Reshaping a nanobody against a DUF4156 protein

The target was a DUF4156 domain-containing protein from a Burkholderiaceae bacterium, possibly just one domain of it.

Target sequence: MKKPTKLLLGLMCATPLVASAVTHYTVAHTRIHGQDVIIFPVSGKMKAVPSSDKEALVRGLTRCANSAGLSGRAVIAWPNHNGTVGAYGPKKVIPHFETINMNWVTQRVNKKLACD

Starting nanobody: DVQLVESGGGLVQAGGSLRVSCAASGRTDYLNDMGWFRQAPGKEREFVAAINLSSGSTYYADSVKGRFTISRDSAKNTVYLQMNSLKPEDTAVYYCAAAIPVGDGVPIREKDYNYWGQGTQVTVSS

Modelled complex:
Amino acid sequence: MKKPTKLLLGLMCATPLVASAVTHYTVAHTRIHGQDVIIFPVSGKMKAVPSSDKEALVRGLTRCANSAGLSGRAVIAWPNHNGTVGAYGPKKVIPHFETINMNWVTQRVNKKLACD
Amino acid sequence: DVQLVESGGGLVQAGGSLRVSCAASGRTDYLNDMGWFRQAPGKEREFVAAINLSSGSTYYADSVKGRFTISRDSAKNTVYLQMNSLKPEDTAVYYCAAAIPVGDGVPIREKDYNYWGQGTQVTVSS
Repeated sequence: MKKPTKLLLGLMCATPLVASAVTHYTVAHTRIHGQDVIIFPVSGKMKAVPSSDKEALVRGLTRCANSAGLSGRAVIAWPNHNGTVGAYGPKKVIPHFETINMNWVTQRVNKKLACD
Repeated sequence: DVQLVESGGGLVQAGGSLRVSCAASGRTDYLNDMGWFRQAPGKEREFVAAINLSSGSTYYADSVKGRFTISRDSAKNTVYLQMNSLKPEDTAVYYCAAAIPVGDGVPIREKDYNYWGQGTQVTVSS
């Protein structure tokens, strides 16, 4: 049965693990209430992260996005169990996230960046 | 708060083996990855190995592939680095690190990690 040879060679040669070796971010760069924001969609696990650690993370992500040429401040956004959106970032924009679902965020994803 | 404590460092002859451990304590249920870095005297800290805590997927720096194995105890918040065929060039302080789930891909840079241990010394004699 020499016909299935593509199964072994093609699949082994096409593993994507090498392509995932570099951390990168897929973000929504947009404007909310007159404020430029860079929205980082994140795992729902983020809900359990302490606020002080969320604050440090957002500061680092802001520096990362700004160094890549994106104006504004970072917001991390995550799905809550009940379908609402949790968010952490500038106080001015947080009320907006209380009115949306994650689909609003994913529809606005428009940039991919890596930070060194 | 997450705390990481390394143990198991020491002196070993070239060609020997050593296992270092990292115990994570505190709120660890949101951690995504754990890994090992090392810093030799006068050098920058460099990536050694990482493991995804959900999938068990592993990744290694080229300099240690085939000699080092990262693993975890699924019943404990402990990650291990088994170091075999040790060389004097492996002499370094080994640091445990842990990452929150923010970016995509394997976290191989210092900046990808949010929590750090104090390090454990590994010395490989000629």

The target's site combined a hydrophobic patch (Tyr25, Val42, Met46, Val49, Leu57 and Leu61), a loop from Ala21 to His24, and the charged residues Lys45, Asp53 and Asp116. Numbering is sequential along each chain and follows no antibody scheme.

All structures and outcomes here were computed, not measured. Each round made one or two replacements in the incumbent, the best design so far, and compared the result with it.

Round 1 paired Asp29Asn in the binder's CDR1 with Tyr59Asn in CDR2. Asp29 grazed target Lys45 and Ala48, while Tyr59 rested against Ala21. With both replacements, the complex was predicted to be about as stable as before, and the starting design stayed. Asn29 remained peripheral, Asn59 found no steady partner, and contacts elsewhere were both gained and lost. Neither original side chain appeared essential.

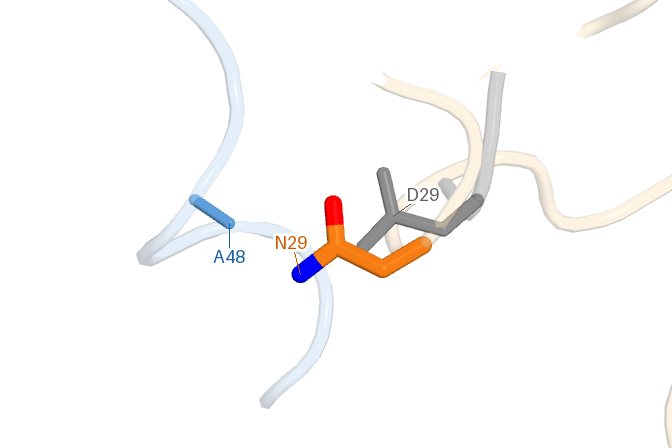
Asp29Asn, with the old side chain in gray, the new one in orange and target Ala48 in blue. The close-ups each come from a single predicted structure, whose polar contacts are dashed; the discussion ignores those that don't recur across predictions.

Round 2 combined Ser54Asp in CDR2 with Ile108Thr in CDR3. Ser54 had only brushed target Lys45, and Ile108 had scarcely reached Ala21 and Thr23. The pair improved predicted binding and was carried forward. Asp54 formed a salt bridge with Lys45, and Thr108 hydrogen-bonded to the backbone of Ala21. Each turned a marginal contact into a specific polar one, so either or both could have supplied the gain.

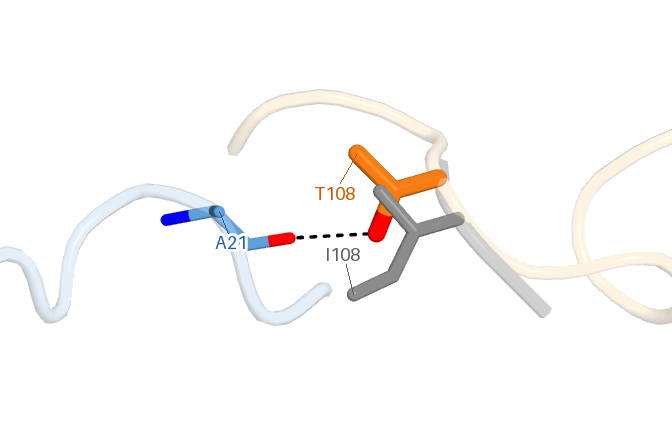
Ile108Thr beside target Ala21.

Round 3 tried Ile100Leu in CDR3, where isoleucine lay against target Met46 and Val49. The computed consequence for complex formation was a large gain, and this variant became the incumbent. Leucine touched the same residues, while binder Leu31 lost a backbone hydrogen bond to Lys45, so the contacts did not explain the gain. Moving the side chain's branch farther from the backbone may have eased the fit.

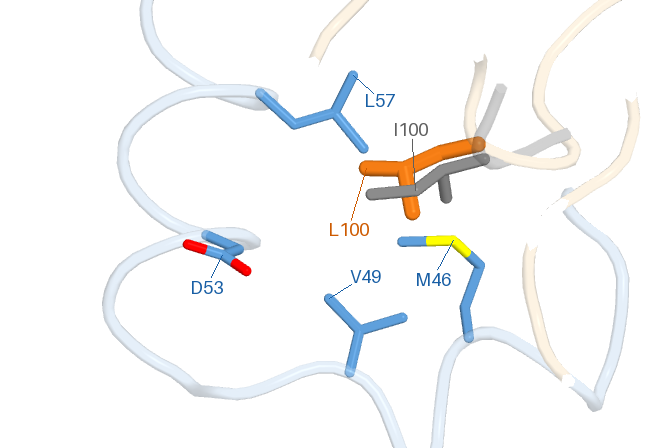
Ile100Leu among target Met46, Val49, Asp53 and Leu57.

Round 4 made Asp29Ser, at a CDR1 residue just within reach of target Lys45. The modelled complex was about as stable as before, and the incumbent held. Serine was equally remote, which suggested that this position contributed little to the interface.

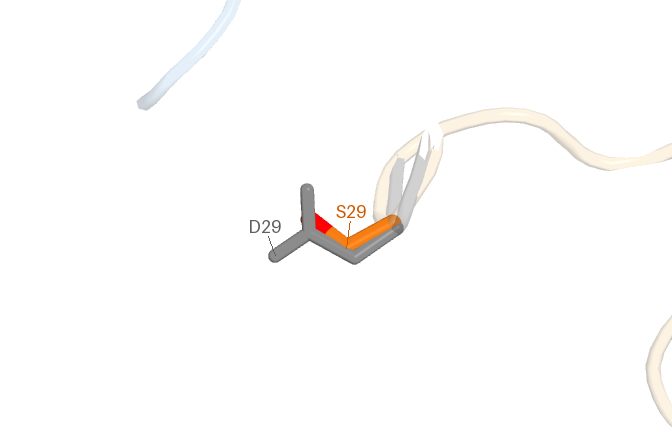
Asp29Ser, with no target residue near enough to draw.

Round 5 joined Asp54Gln to Asp104His. Asp54 held the salt bridge to target Lys45, while Asp104 in CDR3 leaned on target His24, their backbones hydrogen-bonded. Together the replacements left predicted binding essentially alone and were not kept. Gln54 hydrogen-bonded to Lys45, and His104 preserved the contacts with His24. A neutral polar partner for the lysine seemed adequate, at least in this combination.

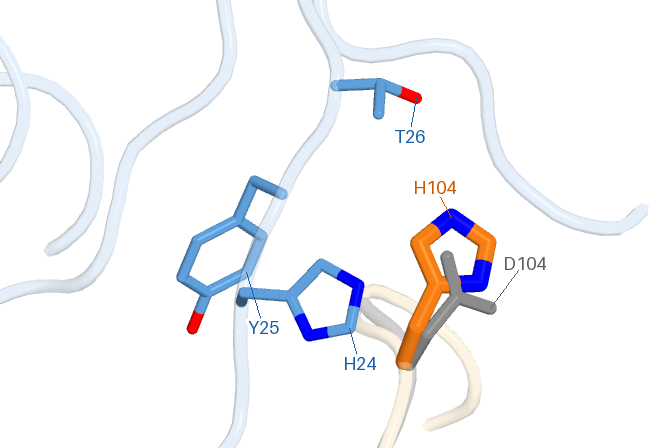
Asp104His with target His24, Tyr25 and Thr26.

Round 6 introduced Gly103Thr in CDR3, where glycine skimmed target Thr23, His24 and Tyr25. The predicted effect on complex formation was a loss, so glycine stayed. Threonine pressed against Thr23 and Tyr25, and binder Asp104 gained a hydrogen bond to Thr26, but Leu100 lost contact with target Met46. The added side chain may have drawn the loop away from a better hydrophobic fit.

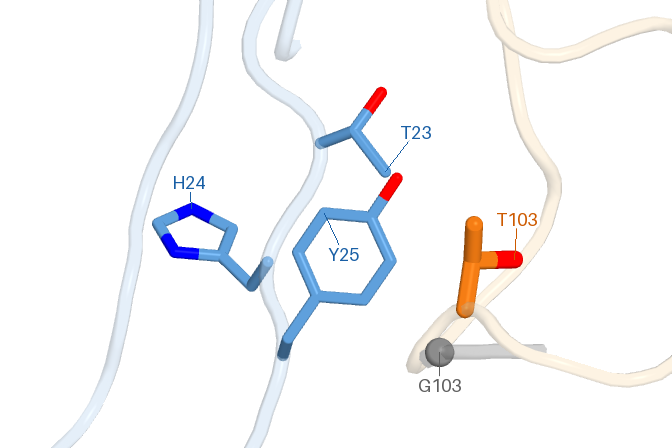
Gly103Thr with target Thr23, His24 and Tyr25.

Round 7 tested Asp54Ile, replacing the salt-bridge partner of target Lys45. With isoleucine there, the complex was expected to be less stable, and the variant was dropped. Ile54 hardly reached the lysine, and binder Asp112 lost its hydrogen bond to target Thr23. A hydrocarbon side chain offers neither charge nor hydrogen bonding, so this single replacement supported the value of a polar partner for Lys45.

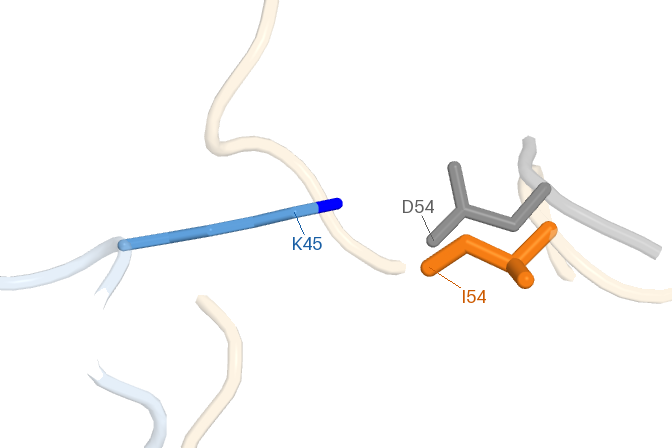
Asp54Ile beside target Lys45.

Round 8 applied Gly103Ser to the glycine lying lightly along target Thr23 to Tyr25. It worsened predicted binding and was set aside. Serine met Tyr25, and binder Asp104 gained hydrogen bonds to Thr26, yet Leu100 again parted from target Met46. Even a small side chain appeared to disturb the loop, perhaps because glycine permits backbone shapes that other residues resist.

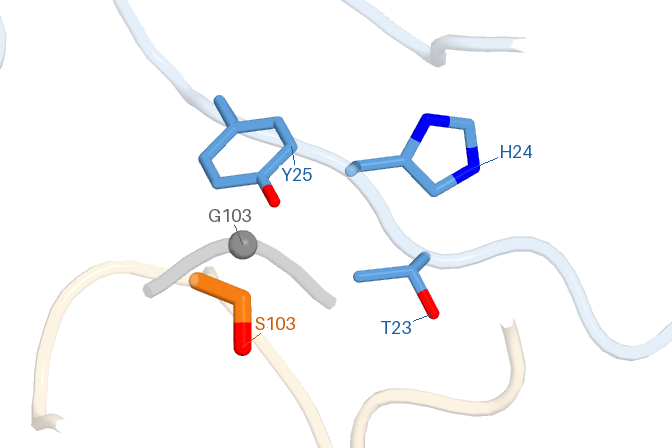
Gly103Ser with target Thr23, His24 and Tyr25.

Round 9 combined Asp54Tyr with Gly103Ser, altering both the partner of target Lys45 and the glycine near Tyr25. The computed result was a large loss in binding, and the incumbent remained. The variant could not be placed reliably on the target, so its contacts were unknown. It fared worse than Gly103Ser alone, plausibly because a bulky ring also replaced the salt-bridging carboxylate.

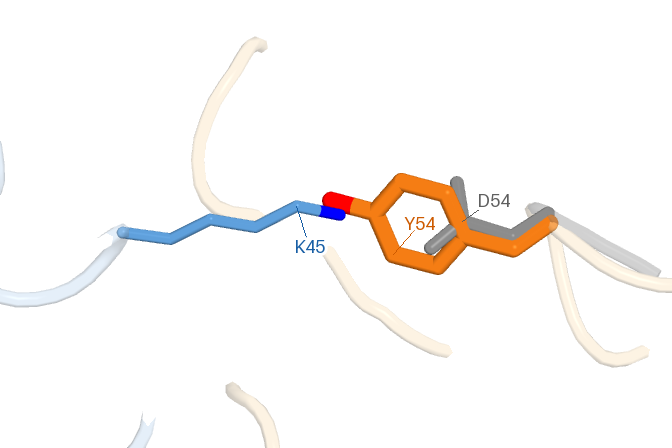
Asp54Tyr near target Lys45, with the variant laid onto the earlier design's pose.

Round 10 made Val102Ile and Lys111Arg in CDR3. Val102 nestled among target Tyr25, Val42, Leu57 and Leu61, and Lys111 formed a salt bridge with Asp116. The complex was predicted to be about as stable as before, so neither was adopted. Ile102 traded Leu61 for Met46, while Arg111 left Asp116 to touch Cys115 and hydrogen-bond to its backbone. These conservative replacements seemed to exchange contacts without net benefit.

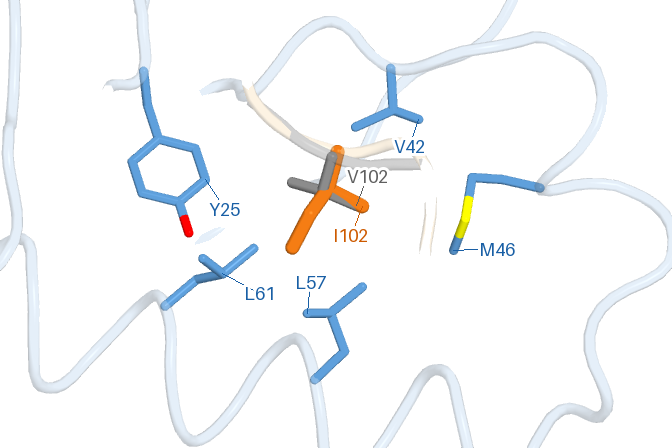
Val102Ile among target Tyr25, Val42, Met46, Leu57 and Leu61.

Round 11 took Asp104His alone, at the residue that lay against target His24 and bonded to its backbone. Predicted binding was little changed, and aspartate stayed. Histidine kept both interactions. A hydrogen bond between backbones needs no particular side chain, which probably explained the tolerance.

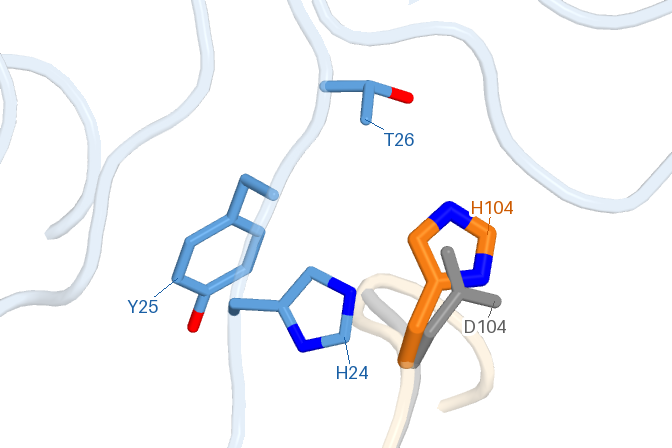
Asp104His alongside target His24, Tyr25 and Thr26.

Round 12 tried Leu100Phe, where leucine sat against target Met46 and Val49. The modelled consequence for complex formation was a large loss, and leucine was retained. Phenylalanine kept those neighbors and reached Asp53, while binder Arg109 lost its hydrogen bond to the backbone of Thr23. Although other contacts appeared, the rigid ring was probably too bulky for a spot that distinguished even leucine from isoleucine.

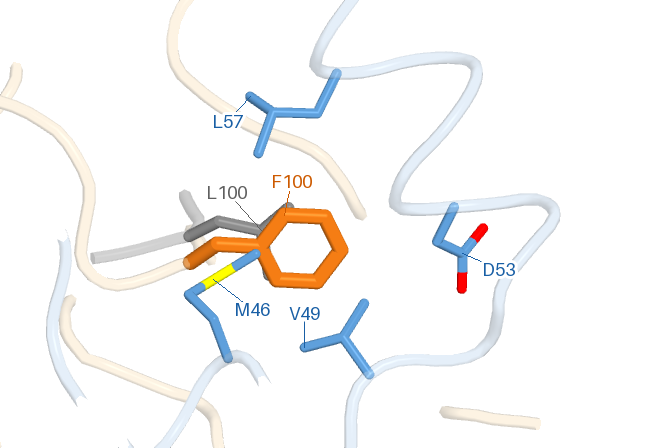
Leu100Phe among target Met46, Val49, Asp53 and Leu57.

Round 13 made Asp54Glu, lengthening the side chain paired with target Lys45. With glutamate, the complex was expected to be about equally stable, and the incumbent stood. The salt bridge survived, suggesting that the exact reach mattered less than a group able to engage the lysine.

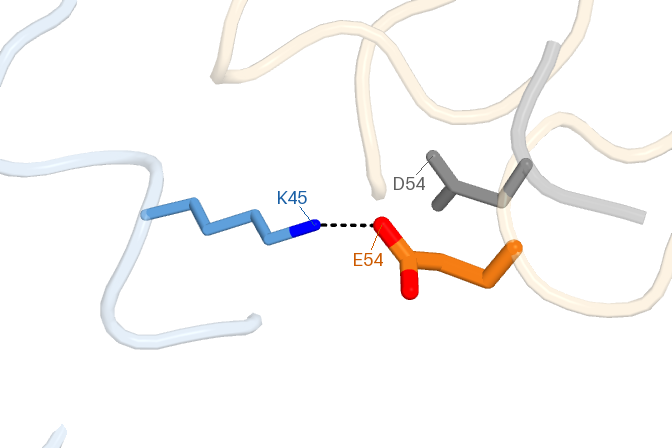
Asp54Glu beside target Lys45.

Round 14 coupled Tyr30Pro in CDR1 with Gly105Ser in CDR3. Tyr30 spread across target Lys45, Ala48, Val49 and Pro50, while Gly105 grazed Ala21, Thr23 and His24. The pair greatly worsened predicted binding and was discarded. The binder shifted on the target, Pro30 failed to reach Pro50, and Ser105 hydrogen-bonded to the backbone of Val22. Losing the aromatic surface was a plausible cause, though the two effects could not be separated.

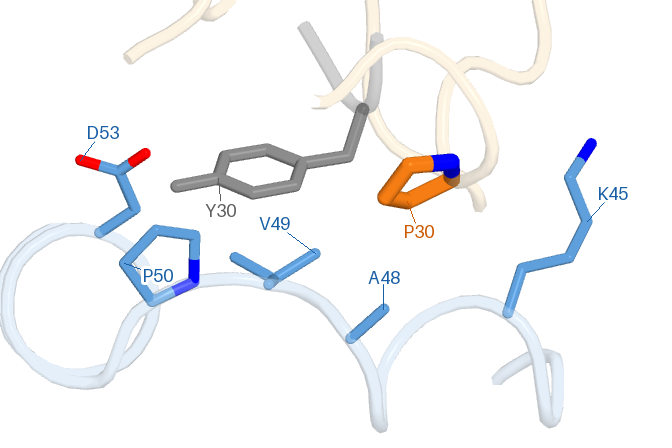
Tyr30Pro with target Lys45, Ala48, Val49, Pro50 and Asp53.

Round 15 brought Gly105Asp together with Tyr115His. Gly105 lay at the fringe of the target's loop, and Tyr115 in CDR3 both touched and hydrogen-bonded to target Asp53. The predicted effect on complex formation was a loss, so neither was kept. Asp105 gained hydrogen bonds to His24, but His115 scarcely met Asp53, and binder Leu100, Pro101 and Arg109 lost contacts. The new bonds apparently did not offset these losses, though neither replacement could be blamed alone.

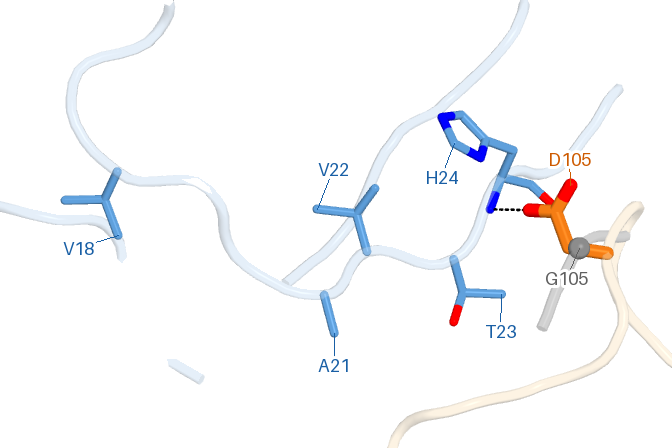
Gly105Asp with target Val18 and Ala21 to His24.

Round 16 tested Tyr30Leu, at the ring covering target Lys45, Ala48, Val49 and Pro50. With leucine, the complex was predicted to be far less stable, and tyrosine stayed. Leu30 missed Pro50, and binder Asp54 lost its salt bridge to Lys45. The ring may both have covered this surface and held the lysine in place for its partner.

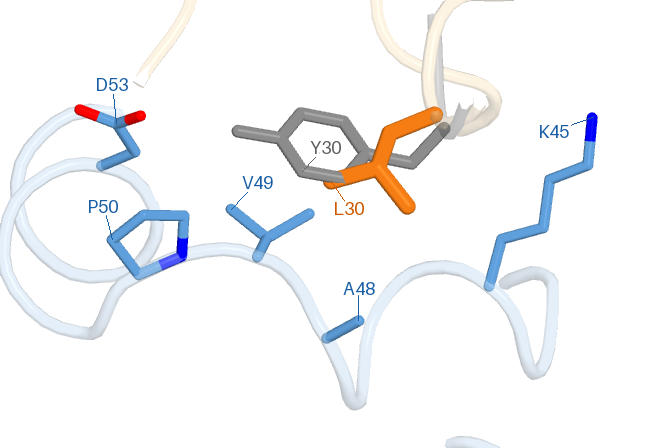
Tyr30Leu with target Lys45, Ala48, Val49, Pro50 and Asp53.

The best design overall was the incumbent from round 3, carrying Ser54Asp, Ile100Leu and Ile108Thr. It was predicted to bind far better than the start, and its interface was modelled with confidence.

Final sequence: DVQLVESGGGLVQAGGSLRVSCAASGRTDYLNDMGWFRQAPGKEREFVAAINLDSGSTYYADSVKGRFTISRDSAKNTVYLQMNSLKPEDTAVYYCAAALPVGDGVPTREKDYNYWGQGTQVTVSS

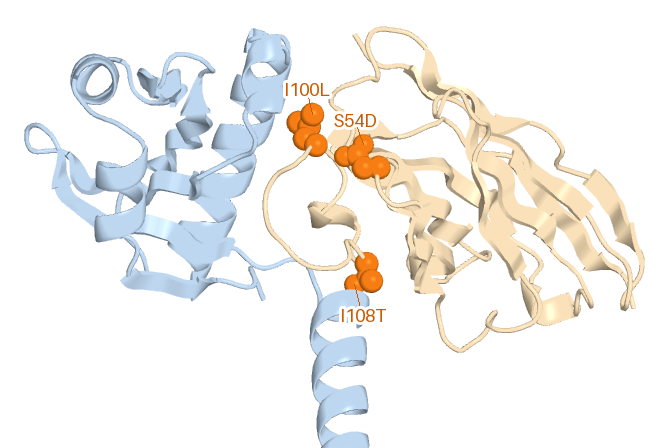
The final complex, with the target in pale blue, the binder in pale orange and the side chains that differ from the start as orange spheres.

The predictions favored a binder with closely fitted hydrophobic residues: leucine at 100 against target Met46 and Val49, a branched aliphatic residue at 102 near Tyr25, Val42 and Leu57, and tyrosine at 30 reaching to Pro50. Position 54 did best with a polar partner for target Lys45, whether aspartate, glutamate or probably glutamine. Around these, the favored design linked binder Val106, Arg109 and Asp112 to the target loop around Thr23, Lys111 to target Asp116, and Tyr115 to target Asp53. Thr108 came with a gain but was never tested alone, while binder positions 29 and 104 tolerated the replacements tried.

The predictions disfavored isoleucine and phenylalanine relative to leucine at 100, a hydrophobic residue at 54, loss of the ring at 30, and serine or threonine in place of Gly103. Replacements of Gly105 and Tyr115 also called for caution, though they were only tried in pairs. Against this target, preserving the fit of CDR3 appeared to matter more than adding contacts.